# Substitutions in a minibinder against a DinB family protein

The target was a DinB family protein from Paenibacillaceae.

Target sequence: MSEVKTIIDTFRSITTWSNQFNTLDDTAWFKPIEEGKASTAEIISHLMNWDQYLITYGIPAVQRGEGIVFPDFDPYNAIAYSYAKSGVSKSQLLVEFNATRLELCELLHEMGEETLRKPITANGDELCPHTGTPFSILSIIQDFIHHDTHHKNQIEEVLQTIVVHNSPV

Starting binder: SKENIDALKALIKFTEALIPRIERRIEKIKASDEEDKEEQIKLAREAIEDLKEILAIAKALLEEELQ

Backbone model:
């Protein structure tokens, strides 16, 4: 249980990291991480939508004895980007994201280690092509953690450039 | 394939659920005295139009898969 607990705690920890955005101004919140890429707002929104996908469709399918089927990433992420630009406030989006991540973490905790480690299919595939090991809910959450880390680095990099430009020197 | 059909159905269902959430926010904004409510409503309506476009494409692709 300690490894599963560590993974869930790590997955939850992004909700603490995201607290920094409560004081971020709207210009920085909507600034693309790179030309032609998502903003911090859009990134947070799409992380929330993938968590919601697991809560609403992914985990219930596994509980019925099925695998997880993920929609195509581009059209699914476009939904989240549209929501981020819909006039929803930063504070409301952060509340929604944090609540969604915490709900997913509670669900994962309640499912228990045996269920989390049980082999499942992902888009019909039994084995992750990069590791050669079976997919499980736990391995998908570890992939989500890697995805979180990737976006955290992108966001921190763009915010570092804003801080440097705005510092009194 | 069954996986493709299931993925399109999930995309459609998620998109269909989001549109009324944004519509409910528009109604709350209309009832408010917020200074910038016209801009908030405009952004929300633009998001709904984007979502309707995503939804229409997904439904057309699902129809093709079922034929």
């Amino acid at each position: 249980m300690s490894e599963v607990k560590t993974i869930i705690d790590t997955f939850r920890s992004i909700t603490t990291w995201s607290n920094q955005f409560n004081t971020l101004d709207d210009t920085a919140w909507f600034k693309p991480i790179e030309e032609g890429k998502a903003s911090t707002a859009e990134i947070i929104s799409h992380l929330m939508n993938w968590d919601q996908y697991l809560i609403t469709y992914g985990i219930p399918a596994v509980q019925r004895g099925e695998g997880i089927v993920f929609p195509d990433f581009d059209p699914y992420n476009a939904i989240a980007y549209s929501y981020a630009k819909s006039g929803v406030s930063k504070s409301q989006l952060l509340v929604e994201f944090n609540a969604t991540r915490l709900e997913l973490c509670e669900l994962l905790h309640e499912m228990g280690e045996e269920t989390l480690r049980k082999p499942i299919t992902a888009n019909g595939d039994e084995l992750c092509p990069h590791t050669g090991t079976p997919f499980s809910i736990l391995s998908i959450i570890q992939d989500f953690i890697h995805h979180d880390t990737h976006h955290k680095n992108q966001i921190e990099e763009v915010l570092q450039t804003i801080v440097v430009h705005n510092s009194p020197v | 394939s069954k996986e493709n059909i299931d993925a399109l159905k999930a995309l459609i269902k998620f998109t269909e659920a989001l549109i009324p959430r944004i519509e409910r926010r528009i109604e709350k904004i209309k009832a408010s005295d917020e200074e910038d409510k016209e801009e908030q409503i405009k952004l929300a309506r633009e998001a709904i139009e984007d979502l309707k476009e995503i939804l229409a494409i997904a439904k057309a692709l699902l129809e093709e898969e079922l034929q």

All structures and binding effects described here were predicted by computation, not measured experimentally.

## 1. Position 14

Changing F to A at position 14, in the binder's first helix, was predicted to destabilize the complex greatly. F14 had rested against target N49, Q52, Y57, Y76 and I79, whereas alanine reached only Y76. A methyl group probably left this largely aromatic patch underfilled. The starting design remained the template.

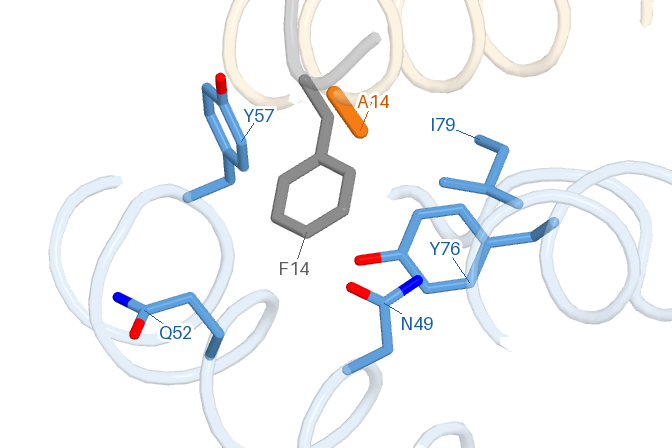
F to A at position 14, with the old side chain gray, the new one orange, and target N49, Q52, Y57, Y76 and I79 blue. Dashes in these pictures mark polar contacts in a single prediction; the description keeps to bonds found in a majority of the models.

## 2. Positions 14, 18 and 43

Combining F to T at position 14 with L to F at positions 18 and 43 gave a predicted loss. Threonine retained only target Y76 and I79. Binder F18 kept target Y83 and added N49 and I79, but F43, in the second helix, merely grazed the target's S86 and G87, where leucine had packed. Extra bulk at 18 apparently could not offset the thinner packing elsewhere.

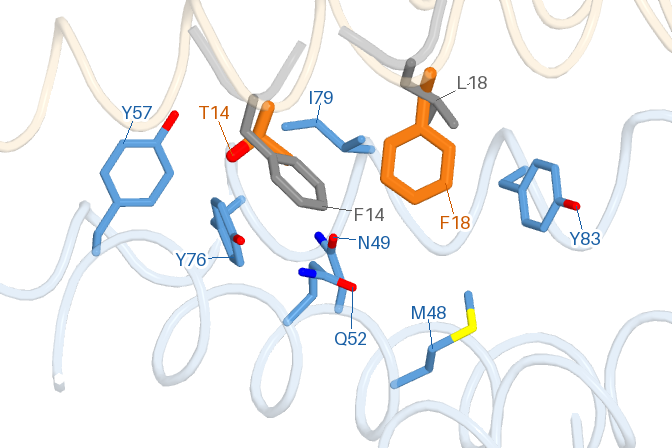
F to T at position 14 and L to F at position 18, near target N49, Y76, I79 and Y83.

## 3. Position 14

The substitution of F to Y at position 14 was predicted to be strongly deleterious. The binder could no longer be placed reliably. Tyrosine adds only a hydroxyl, so the site around target Y57 and Y76 may have lacked room or a hydrogen-bond partner for it.

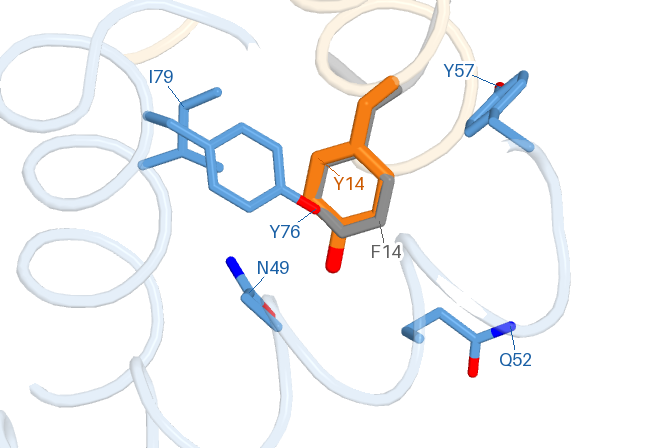
F to Y at position 14, among target N49, Q52, Y57, Y76 and I79.

## 4. Positions 15, 25 and 50

The mutant with T to V at position 15, R to I at position 25 and D to N at position 50 was far inferior by the score. Its placement was uncertain. In the template, binder R25 had hydrogen-bonded to target S86, while T15 and D50 only brushed target I79 and S82, respectively. Isoleucine's side chain cannot form such bonds, but its share of the loss was not isolated.

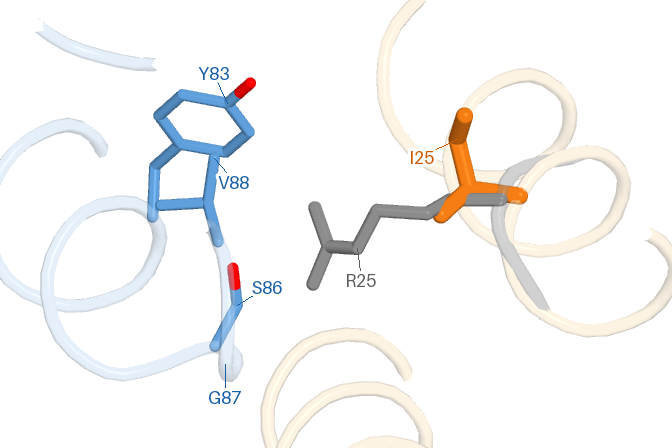
R to I at position 25, overlaid on the template's pose beside target Y83, S86, G87 and V88.

## 5. Positions 10, 25 and 54

With A to W at position 10, R to I at position 25 and I to D at position 54, the modelled interface deteriorated sharply. No dependable arrangement emerged. Tryptophan may have crowded target Y53, where alanine had fitted, and aspartate put a charge where isoleucine had covered nonpolar target A78 and I79. Replacing binder R25 could also have contributed.

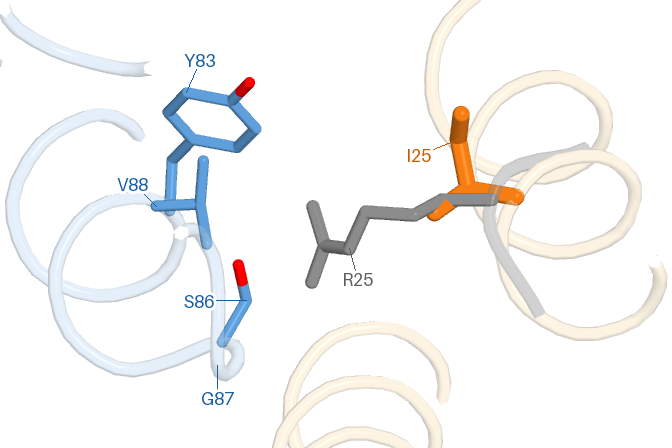
R to I at position 25, superimposed on the template's pose near target Y83 and S86 to V88.

## 6. Positions 3, 6 and 25

A large predicted loss followed E to T at position 3, D to L at position 6 and R to Q at position 25. Binder E3 and D6 had lain by target V69, and R25 by target S86 and V88, so both ends of the first helix's footprint were altered. Without a trustworthy pose, the cause stayed unclear.

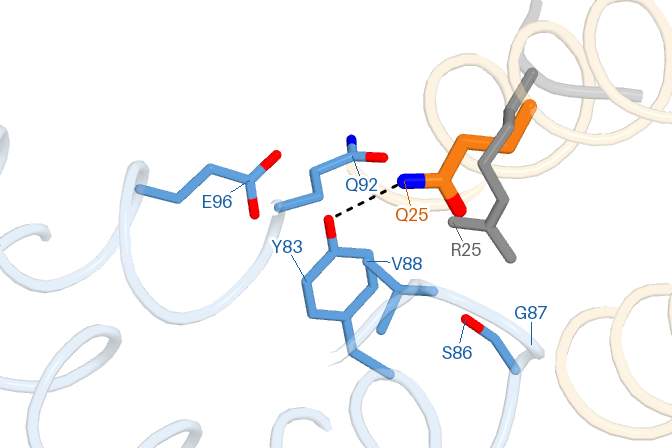
R to Q at position 25, with target Y83, S86, V88, Q92 and E96.

## 7. Positions 21, 47 and 51

Together, R to L at position 21, A to F at position 47 and L to K at position 51 were predicted to destabilize the complex severely. The binder adopted another pose. Its salt bridge from R21 to target E96 vanished, L21 met target Q92 and V95, and K51 paired with target E103. Binder F47 found no consistent partner. Plausibly, a ring did not fit where alanine had met target S86, and lysine suited target I79 less than leucine had.

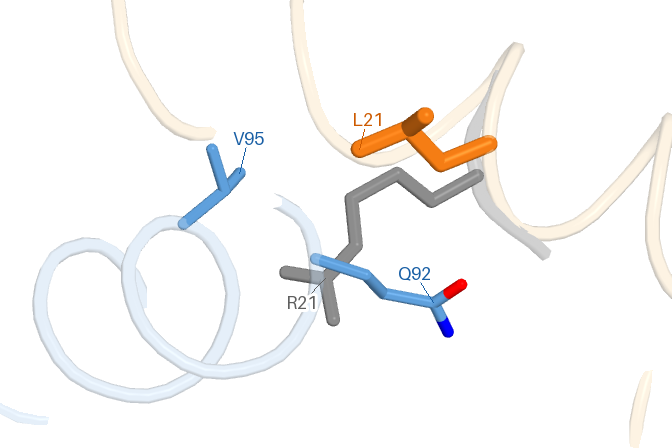
R to L at position 21, with the old binder overlaid on the new pose near target Q92 and V95.

## 8. Position 11

Changing L to K at position 11 made the mutant far inferior by the score. Leucine had nestled against target P75 and Y76. In an altered pose, lysine instead hydrogen-bonded to target N49 and Q52 and touched M48, Y83 and E96. The original ring surfaces probably disfavored a charge, which is costly to remove from water.

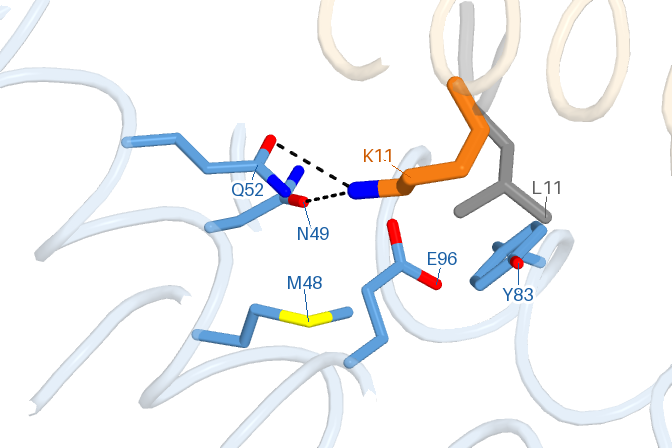
L to K at position 11, with the old binder superimposed on the new pose beside target M48, N49, Q52, Y83 and E96.

## 9. Positions 3, 21 and 47

The combination of E to D at position 3, R to A at position 21 and A to V at position 47 was predicted to be highly deleterious. The binder had no convincing placement. Its E3 had only skimmed the target, so likelier causes were removal of the salt bridge to target E96 or crowding of target S86 by the branched valine.

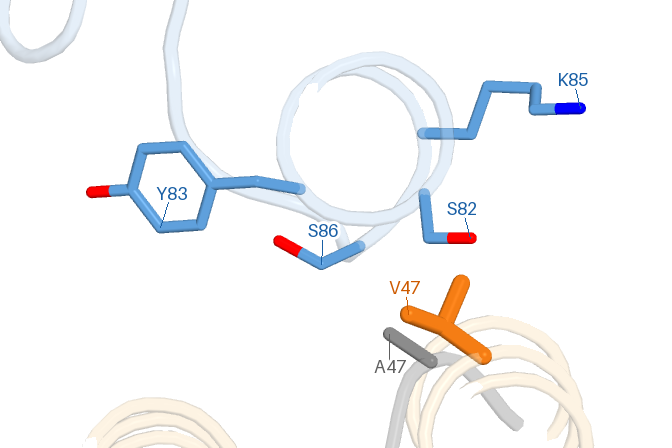
A to V at position 47, beside target S82, Y83, K85 and S86.

## 10. Position 40

Changing Q to R at position 40, in the second helix, was predicted to stabilize the complex greatly. Glutamine had scarcely reached target S86, whereas arginine hydrogen-bonded to the backbone of target G87. Its length and hydrogen-bond donors probably helped secure this loop. Elsewhere, binder A7 gained contact with target P71, and binder L11 with target I79. This mutant became the template.

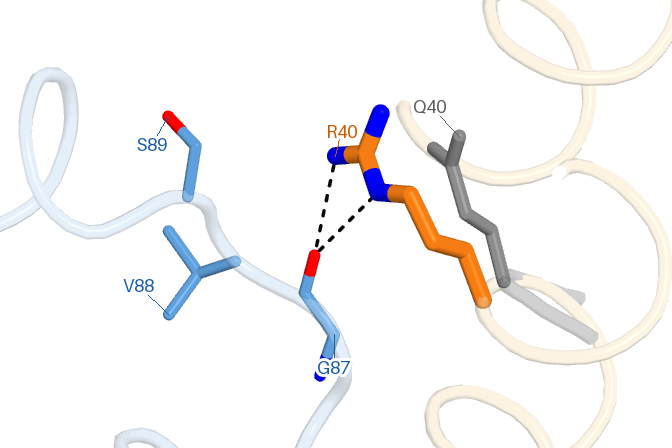
Q to R at position 40, next to target G87, V88 and S89.

## 11. Positions 3, 13 and 21

The modelled interface deteriorated with E to T at position 3, K to R at position 13 and R to H at position 21. Binder T3 kept target V69 and added N123, while R13 lay against target Y57 as lysine had. Histidine exchanged the salt bridge to target E96 for packing and a hydrogen bond with target Y83. Losing the charge pair was a plausible, though unisolated, cause.

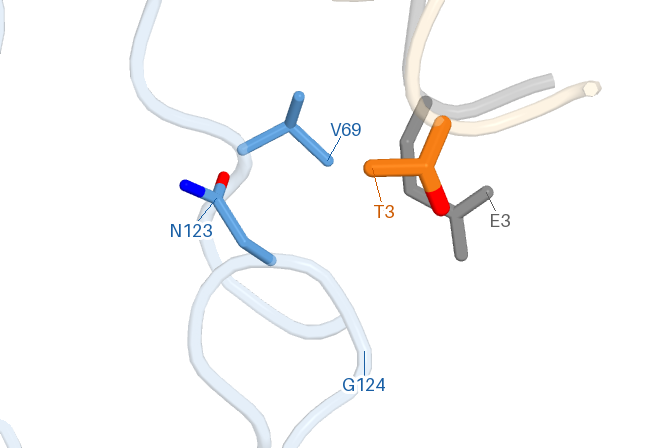
E to T at position 3, near target V69, N123 and G124.

## 12. Positions 9, 11 and 13

A predicted gain came from K to R at position 9, L to I at position 11 and K to D at position 13. Neither residue at 9 engaged the target steadily. Position 11 stayed hydrophobic, shifting from target P75, Y76 and I79 to P71 and P75. Aspartate hydrogen-bonded to target Y57, where lysine had only packed, and a carboxylate is a good partner for a tyrosine hydroxyl. Either contact change might have helped, and all three substitutions entered the template.

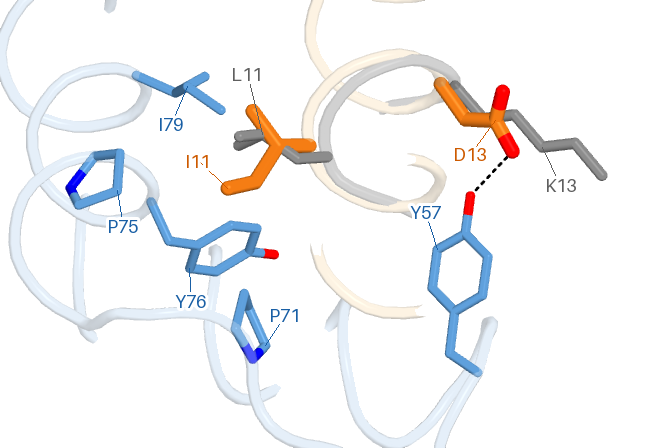
L to I at position 11 and K to D at position 13, with target Y57, P71, P75, Y76 and I79.

## 13. Position 14

The substitution of F to I at position 14 was predicted to be roughly neutral. Isoleucine kept target Y57 and Y76, gave up Q52 and Y53, and picked up I79. Farther along, binder R25 lost its hydrogen bonds and packing with target S86. A sizeable nonpolar side chain seemed sufficient at 14, even without a ring, but the template kept phenylalanine.

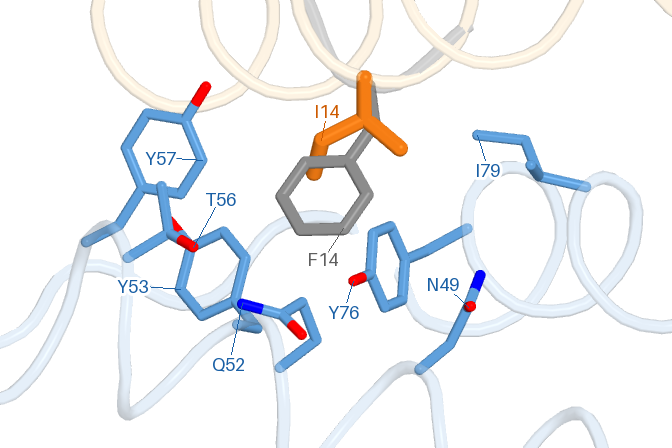
F to I at position 14, among target Q52, Y53, Y57, Y76 and I79.

## 14. Positions 6, 7 and 25

The mutant with D to I at position 6, A to G at position 7 and R to M at position 25 was superior by the score. Isoleucine settled against target V69, which aspartate had only grazed in this template, while glycine loosened contact with target P71. Methionine gave up arginine's hydrogen bonds but lay along target S86, G87 and V88. Added nonpolar packing may have outweighed those losses, and all three substitutions were carried forward.

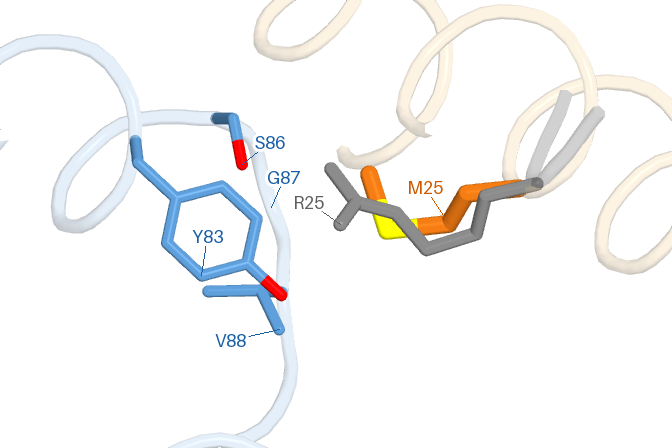
R to M at position 25, alongside target Y83, S86, G87 and V88.

## 15. Positions 10, 13 and 22

Introducing A to F at position 10, D to N at position 13 and I to L at position 22 produced a large predicted loss. Binder F10 added target P71 and Y76 to alanine's Y53 and Y57, and binder L22 kept target Y83 while adding S86. However, binder N13 lost hold of target Y57, and binder F14 lost target Y53, T56 and Y57. The new ring may have displaced F14, one helical turn away.

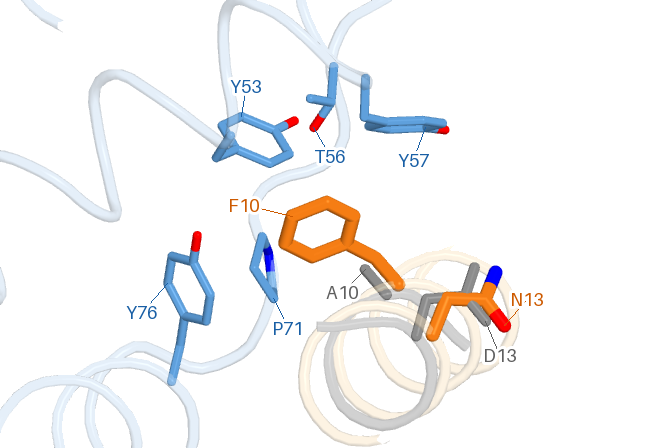
A to F at position 10 and D to N at position 13, near target Y53, T56, Y57, P71 and Y76.

## 16. Positions 10, 13 and 43

With A to V at position 10, D to I at position 13 and L to S at position 43, the mutant was about level by the score. Valine added target P71, isoleucine touched target Y57 without aspartate's hydrogen bond, and serine only skimmed the target loop around S86 that leucine had covered. Gains and losses may have cancelled, and the template was retained.

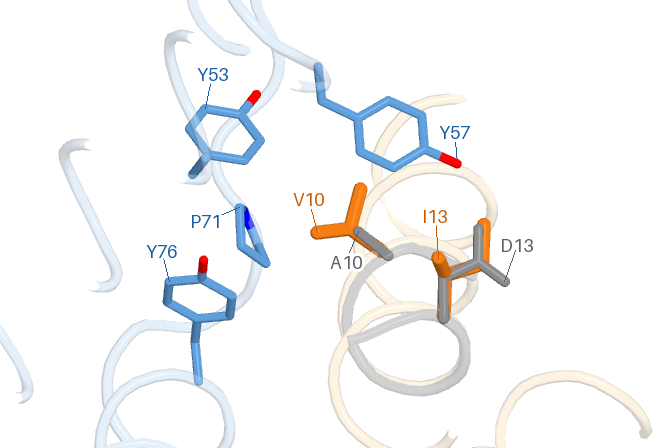
A to V at position 10 and D to I at position 13, beside target Y53, Y57, P71 and Y76.

## The resulting design and what the predictions favored

Mutant 14 was the best overall, far superior to the start by the score. Its new residues were I6, G7, R9, I11, D13, M25 and R40.

Final binder: SKENIIGLRAIIDFTEALIPRIERMIEKIKASDEEDKEERIKLAREAIEDLKEILAIAKALLEEELQ

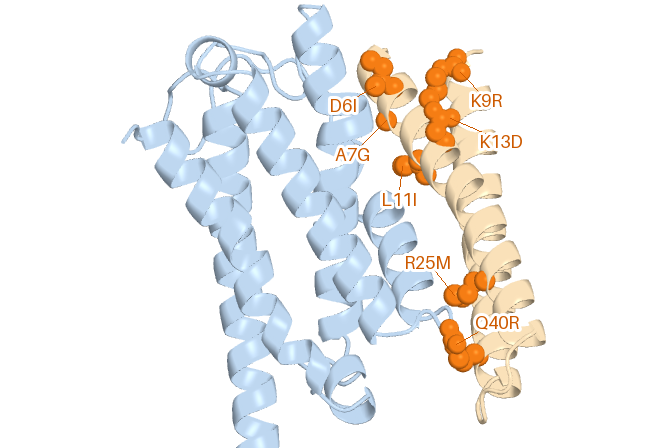
The final complex, with the target pale blue, the binder pale orange and side chains differing from the start as orange spheres.

On the first helix, the predictions favored a substantial hydrophobe at 14, phenylalanine or isoleucine, against target Y57 and Y76, and an aliphatic residue at 11 against target P75. On the second, they favored arginine at 40, reaching the backbone of target G87. That was the only gain traced to a single substitution.

Less certainly, combined substitutions favored isoleucine at 6 against target V69, a small residue at 10, arginine at 21 opposite target E96, and methionine at 25 along the target's S86 loop. Aspartate at 13 suited target Y57, although its hydrogen bond appeared dispensable. The best design also kept alanine at 47, hydrophobes at 18 and 22 over target Y83, and hydrophobes at 51 and 54 over target I79.

The predictions argued most clearly against alanine or tyrosine at 14 and lysine at 11, and more tentatively against aromatic bulk at 10, larger residues at 47 and charges at 51 or 54.